# Fitting a nanobody to a patch of tryptophans and aspartates

The site on this target, a protein of the polyketide cyclase / dehydrase and lipid transport family, mixes aromatic rings with acidic and polar loops. A binder has to cover the rings without stranding the polar groups beside them.

Target sequence: MHLPCVPRRLYCPCVPHLRPPADELEVTIRCQADPGLSVRLHSRHFPDEYGVGFSVEARADGLRAELPGVAVWVWDDAWLPDFIAQLAADHQGWTEERRWQTNHLAVRAVFHSRGHVALTWHLRPWVSRSDTWRASITTWLDAGQQMSRLAADLREFLPKP

Starting nanobody: EVQLVESGGGVVQPGGSLRLSCAASGFIGSIYVSYWYRQAAGIERELIASITSGGRTHYVDSVKGRFTISRDNSENTMYLQMNSLRAEDTGLYYCASHIEPPDSPPGELYKYWGQGTLVTVSS

All structures and binding effects here are computed, not measured. Numbering runs sequentially along each chain, rather than by an antibody scheme. Each variant edits the running best, initially the starting nanobody, and only improvements carry forward.

## Arg56→Ser

Arg56 in the binder's CDR2 forms a salt bridge with target Asp77. What happens to affinity when it becomes serine?

Prediction: Affinity rises, and the edit is kept. Ser56 touches target Asp76 and hydrogen-bonds to the Asp77 backbone, while binder Ser53 gains a hydrogen bond to target Asn103. A shorter residue may sit more easily against this loop.

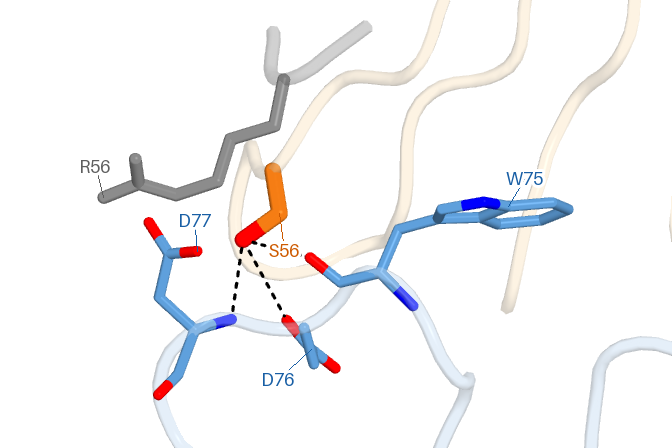
Arg56→Ser beside target Trp75, Asp76 and Asp77, with the old side chain gray, the new one orange and target residues blue. Dashes in these pictures mark polar contacts in a single prediction; the text counts only contacts that most of the models share.

## His58→Phe

His58 in CDR2 rests against target Trp75 and hydrogen-bonds to it. Is phenylalanine likely to harm binding?

Prediction: Yes, likely harmful. The variant cannot be placed reliably on the target, so contacts offer no explanation.

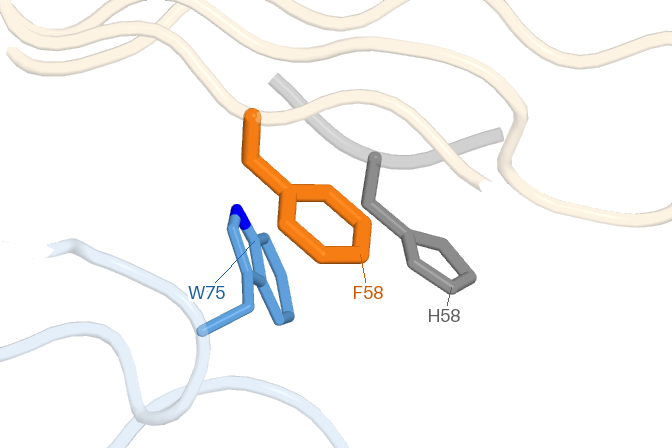
His58→Phe beside target Trp75.

## Tyr32→Glu

Tyr32 in CDR1 touches target Ala71, Trp73, Asn103 and His104, hydrogen-bonding to the last. True or false: glutamate here strengthens binding.

Prediction: True, binding improves, and Glu32 joins the running best. It touches only target Asn103, while binder Leu109 reaches target Trp73 and binder His58 loses its hydrogen bond. Removing the bulky ring may let neighbors settle closer.

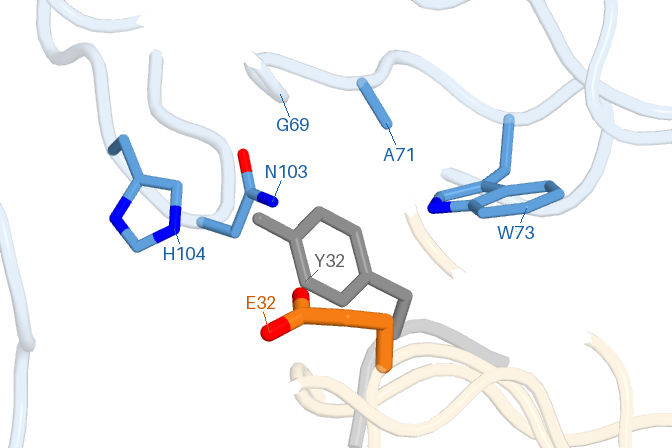
Tyr32→Glu beside target Ala71, Trp73, Asn103 and His104.

## Thr52→Gln/Ser104→Leu

Thr52 in CDR2 lies against target Trp75, while Ser104 in CDR3 has no lasting contact. How does affinity respond to both edits?

Prediction: Affinity falls sharply. Gln52 hydrogen-bonds to target Asp76, and Leu104 finds no steady partner. The binder shifts, gaining some contacts but losing others at target Tyr50 and Pro125. Neither edit can be blamed alone.

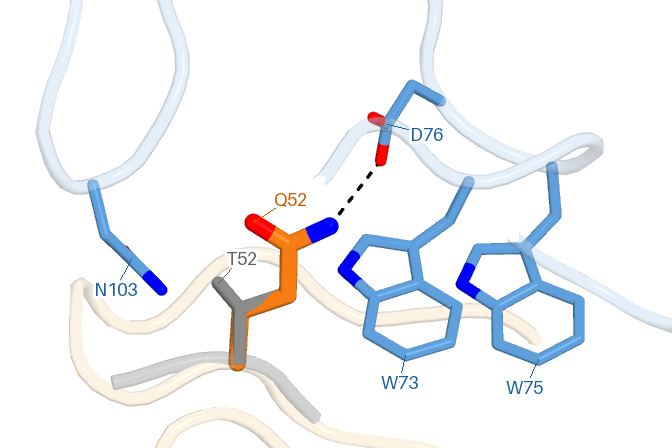
Thr52→Gln near target Trp73, Trp75 and Asp76, with the old binder overlaid on the new pose.

## Gly29→Asp

Gly29 in CDR1 makes no consistent target contact. Is aspartate likely to hurt?

Prediction: No, likely neutral, so glycine stays. Asp29 meets target Trp126 and hydrogen-bonds to Val127 and Ser128. The cost of stripping water from a carboxylate may cancel those gains.

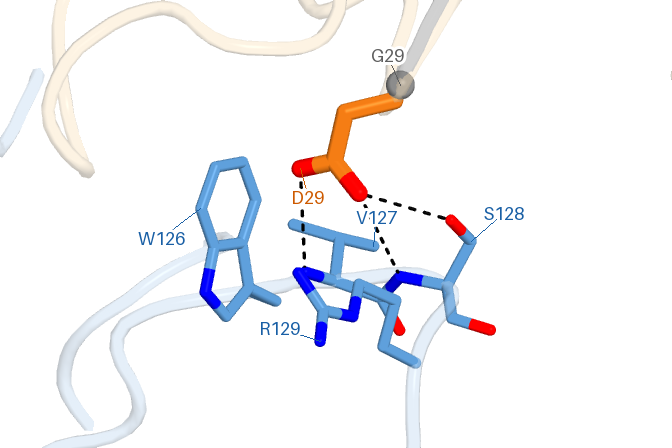
Gly29→Asp near target Trp126, Val127 and Ser128, with the old binder overlaid on the new pose.

## Pro102→Ala

Pro102 in CDR3 only grazes target Trp126. True or false: alanine strengthens binding.

Prediction: True, and the edit carries forward. Ala102 is just as peripheral, but binder Glu32, Tyr35 and Glu100 gain contacts with target Trp73, Asp48 and Asn103, respectively. Releasing proline's backbone constraint may improve the fit elsewhere.

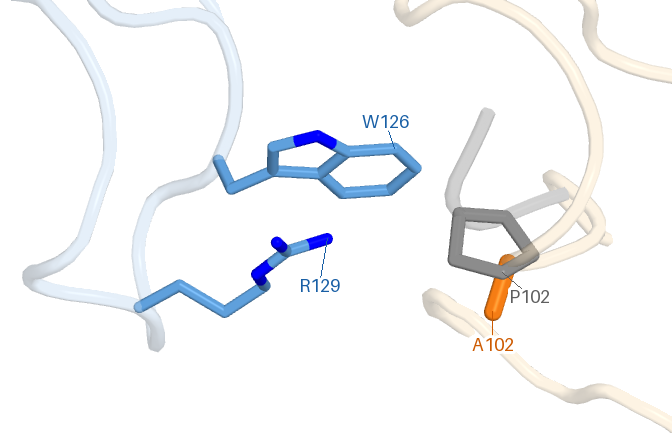
Pro102→Ala near target Trp126 and Arg129.

## His98→Leu

His98 in CDR3 contacts target Pro47, Asp48 and Trp73, with a hydrogen bond to Asp48. What does leucine do to affinity?

Prediction: Affinity falls steeply. Leu98 keeps the two nonpolar partners but loses Asp48, and hydrogen bonds elsewhere rearrange. The target's carboxylate probably needs a polar partner here.

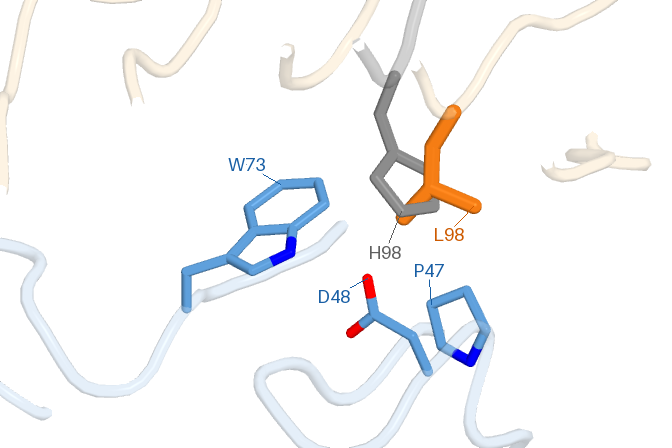
His98→Leu beside target Pro47, Asp48 and Trp73.

## Tyr35→Lys

Tyr35 in CDR1 hydrogen-bonds to target Asp48 and nestles against Tyr50 and Trp75. Is lysine likely to be harmful?

Prediction: Yes, likely very harmful. Lys35 forms a salt bridge with Asp48 and still touches Trp75, but loses Tyr50. Binder His98 also loses its hydrogen bond to Asp48. An opposite charge apparently cannot replace this arrangement.

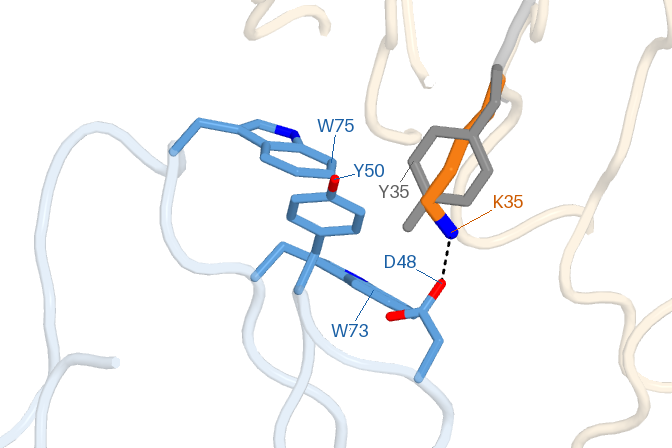
Tyr35→Lys among target Asp48, Tyr50, Trp73 and Trp75.

## Glu32→Gly

Binder Glu32 now lies against target Trp73 and Asn103. True or false: trimming it to glycine strengthens binding.

Prediction: False; binding gets weaker. Gly32 holds neither contact. Since glutamate also outdoes tyrosine, the position may need some reach without a ring's bulk.

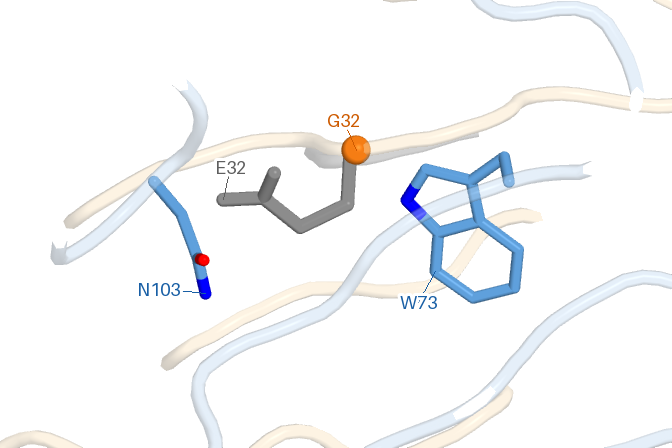
Glu32→Gly beside target Trp73 and Asn103.

## Gly29→Val/Pro106→Tyr

Binder Gly29 brushes target Trp126, while Pro106 in CDR3 sits against target Leu67, Pro125 and Trp126. What happens to affinity when both grow?

Prediction: Affinity drops a long way. Val29 touches Trp126, and Tyr106 trades Leu67 for a hydrogen bond to target Thr132. The pose shifts, and binder Leu109 leaves target Trp73. Added bulk at either position could be responsible.

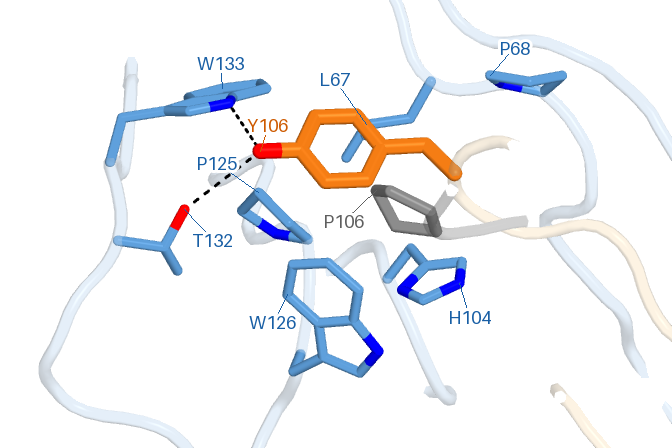
Pro106→Tyr near target Leu67, Pro125, Trp126 and Thr132.

## Tyr35→Ile

Binder Tyr35 links target Asp48, Tyr50 and Trp75. Is nonpolar isoleucine likely to harm binding?

Prediction: Yes, likely harmful. Ile35 reaches both aromatic residues but not Asp48, suggesting that hydrophobic contact does only part of the job.

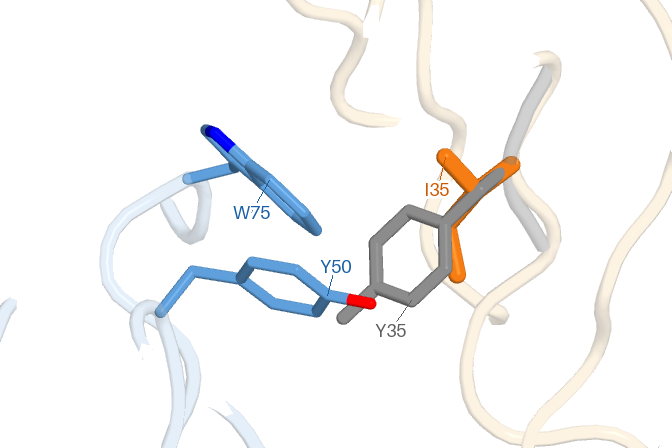
Tyr35→Ile beside target Tyr50 and Trp75, with the old binder overlaid on the new pose.

## Tyr35→Phe

Binder Tyr35 hydrogen-bonds to target Asp48, and phenylalanine differs only in lacking the hydroxyl. True or false: this edit strengthens binding.

Prediction: False; binding weakens. Phe35 keeps target Tyr50 and Trp75 but loses Asp48. Alongside lysine and isoleucine, this suggests that tyrosine succeeds by serving both the rings and the acid.

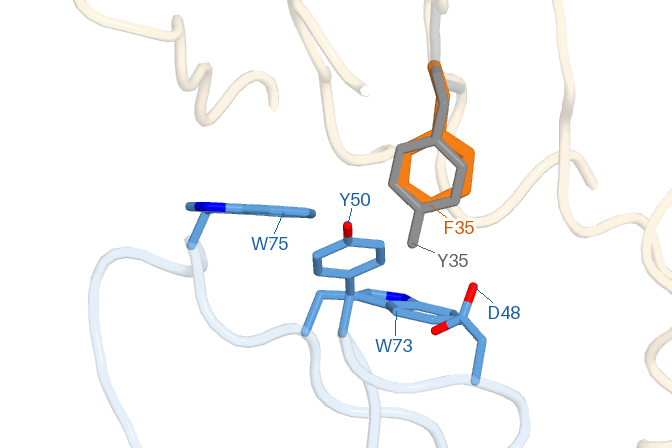
Tyr35→Phe among target Asp48, Tyr50, Trp73 and Trp75.

## Ser56→Ile

Binder Ser56 hydrogen-bonds to target Asp77. What happens to affinity with isoleucine there?

Prediction: Affinity holds about steady, and serine stays. Ile56 leans on Asp77 without the hydrogen bond, so that bond seems replaceable.

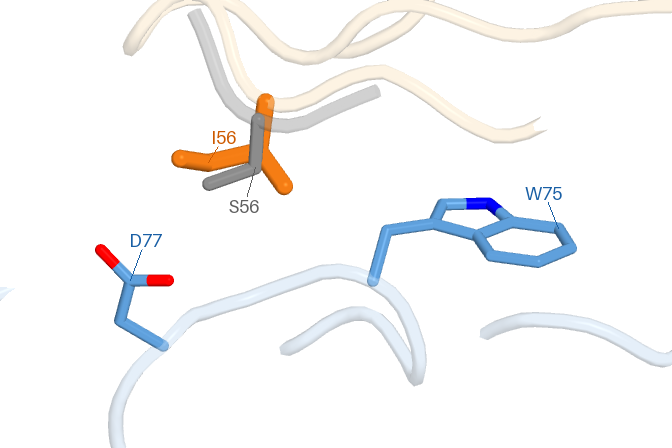
Ser56→Ile near target Trp75 and Asp77.

## Val33→Thr/His58→Trp

Val33 in CDR1 touches target Trp73, and binder His58 touches target Trp75. Is this pair of edits likely to be harmful?

Prediction: Yes, likely severely so. Thr33 contacts both tryptophans and hydrogen-bonds to Trp73, while Trp58 stays against Trp75. However, binder Tyr35 and His98 each lose an interaction with target Asp48, and binder Glu32 leaves Trp73. That disruption may explain the loss, though either edit could cause it.

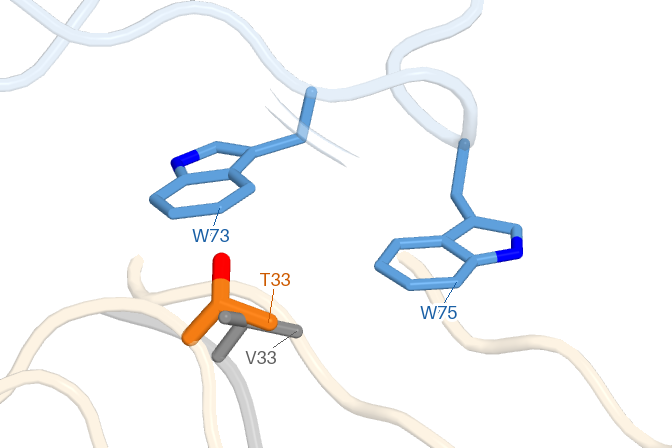
Val33→Thr beside target Trp73 and Trp75.

## His98→Val

Binder His98 hydrogen-bonds to target Asp48 while touching Pro47 and Trp73. True or false: valine strengthens binding.

Prediction: False; binding gets weaker. Like leucine, Val98 keeps Pro47 and Trp73 but offers Asp48 no hydrogen bond, again the likely cost. Binder Glu100 also loses its bonds to target Asn103 and His104.

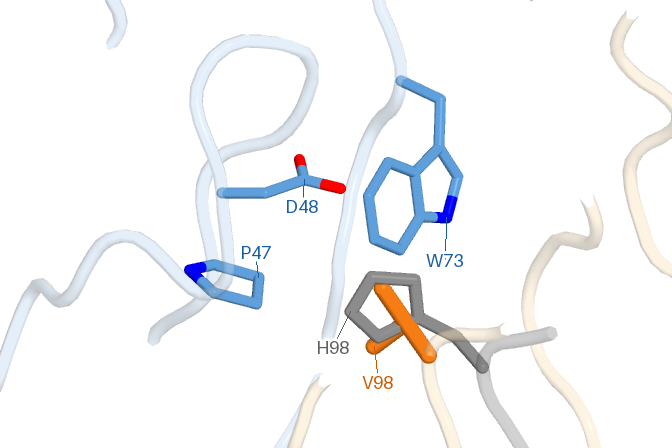
His98→Val beside target Pro47, Asp48 and Trp73.

## Gly29→Asp/Ser56→Gly

Binder Gly29 skims target Trp126, and binder Ser56 hydrogen-bonds to target Asp77. How does affinity change with both edits?

Prediction: Affinity rises, and both are kept. Asp29 contacts target Trp126 and hydrogen-bonds to Val127 and Ser128. Gly56 makes little contact, but binder Thr52 now reaches target Asp76. Asp29 alone is neutral in an earlier background and Gly56 is untested alone, so the credit cannot be divided.

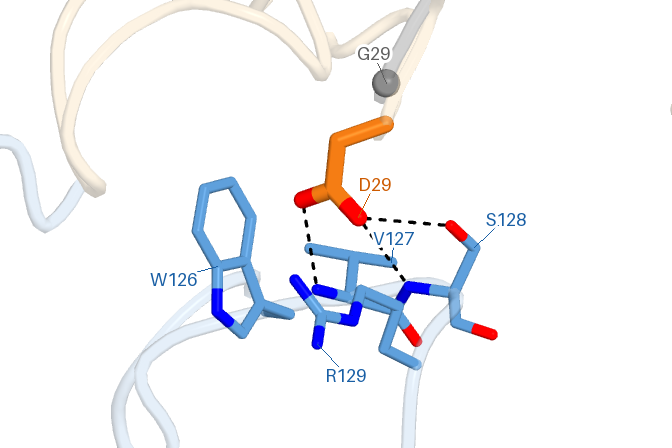
Gly29→Asp beside target Trp126, Val127, Ser128 and Arg129.

## Gly29→Asp/Tyr32→Glu/Arg56→Gly/Pro102→Ala

The best design overall carries these four edits. It has a confidently modeled interface and is predicted to bind far better than the start.

Final sequence: EVQLVESGGGVVQPGGSLRLSCAASGFIDSIEVSYWYRQAAGIERELIASITSGGGTHYVDSVKGRFTISRDNSENTMYLQMNSLRAEDTGLYYCASHIEPADSPPGELYKYWGQGTLVTVSS

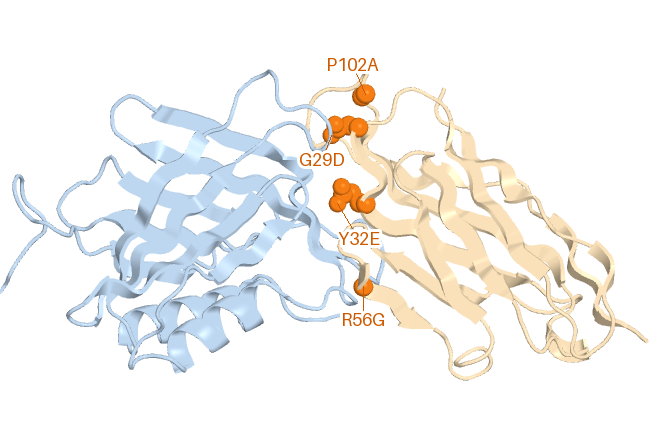
The final complex, with the target pale blue, the binder pale orange and side chains that differ from the start as orange spheres.

## What this target wants

The predictions favor side chains that cover the target's rings while hydrogen-bonding to its Asp48: tyrosine at binder position 35 and histidine at 98, accompanied by a salt bridge from Lys111. Binder Val33, Thr52, His58 and Leu109 line target Trp73 and Trp75. Farther along, binder Glu100 hydrogen-bonds to target Asn103 and His104, while binder Asp29 and Pro106 meet the loop around target Trp126.

In the binder, they also favor glutamate at 32, alanine over proline at 102, and an uncharged residue at 56. They argue against purely nonpolar replacements at 35 or 98, lysine at 35, phenylalanine at 58, and bulkier combinations that shift the pose. A new hydrogen bond or salt bridge is no guarantee of better predicted binding, so check what the rest of the interface gives up for it.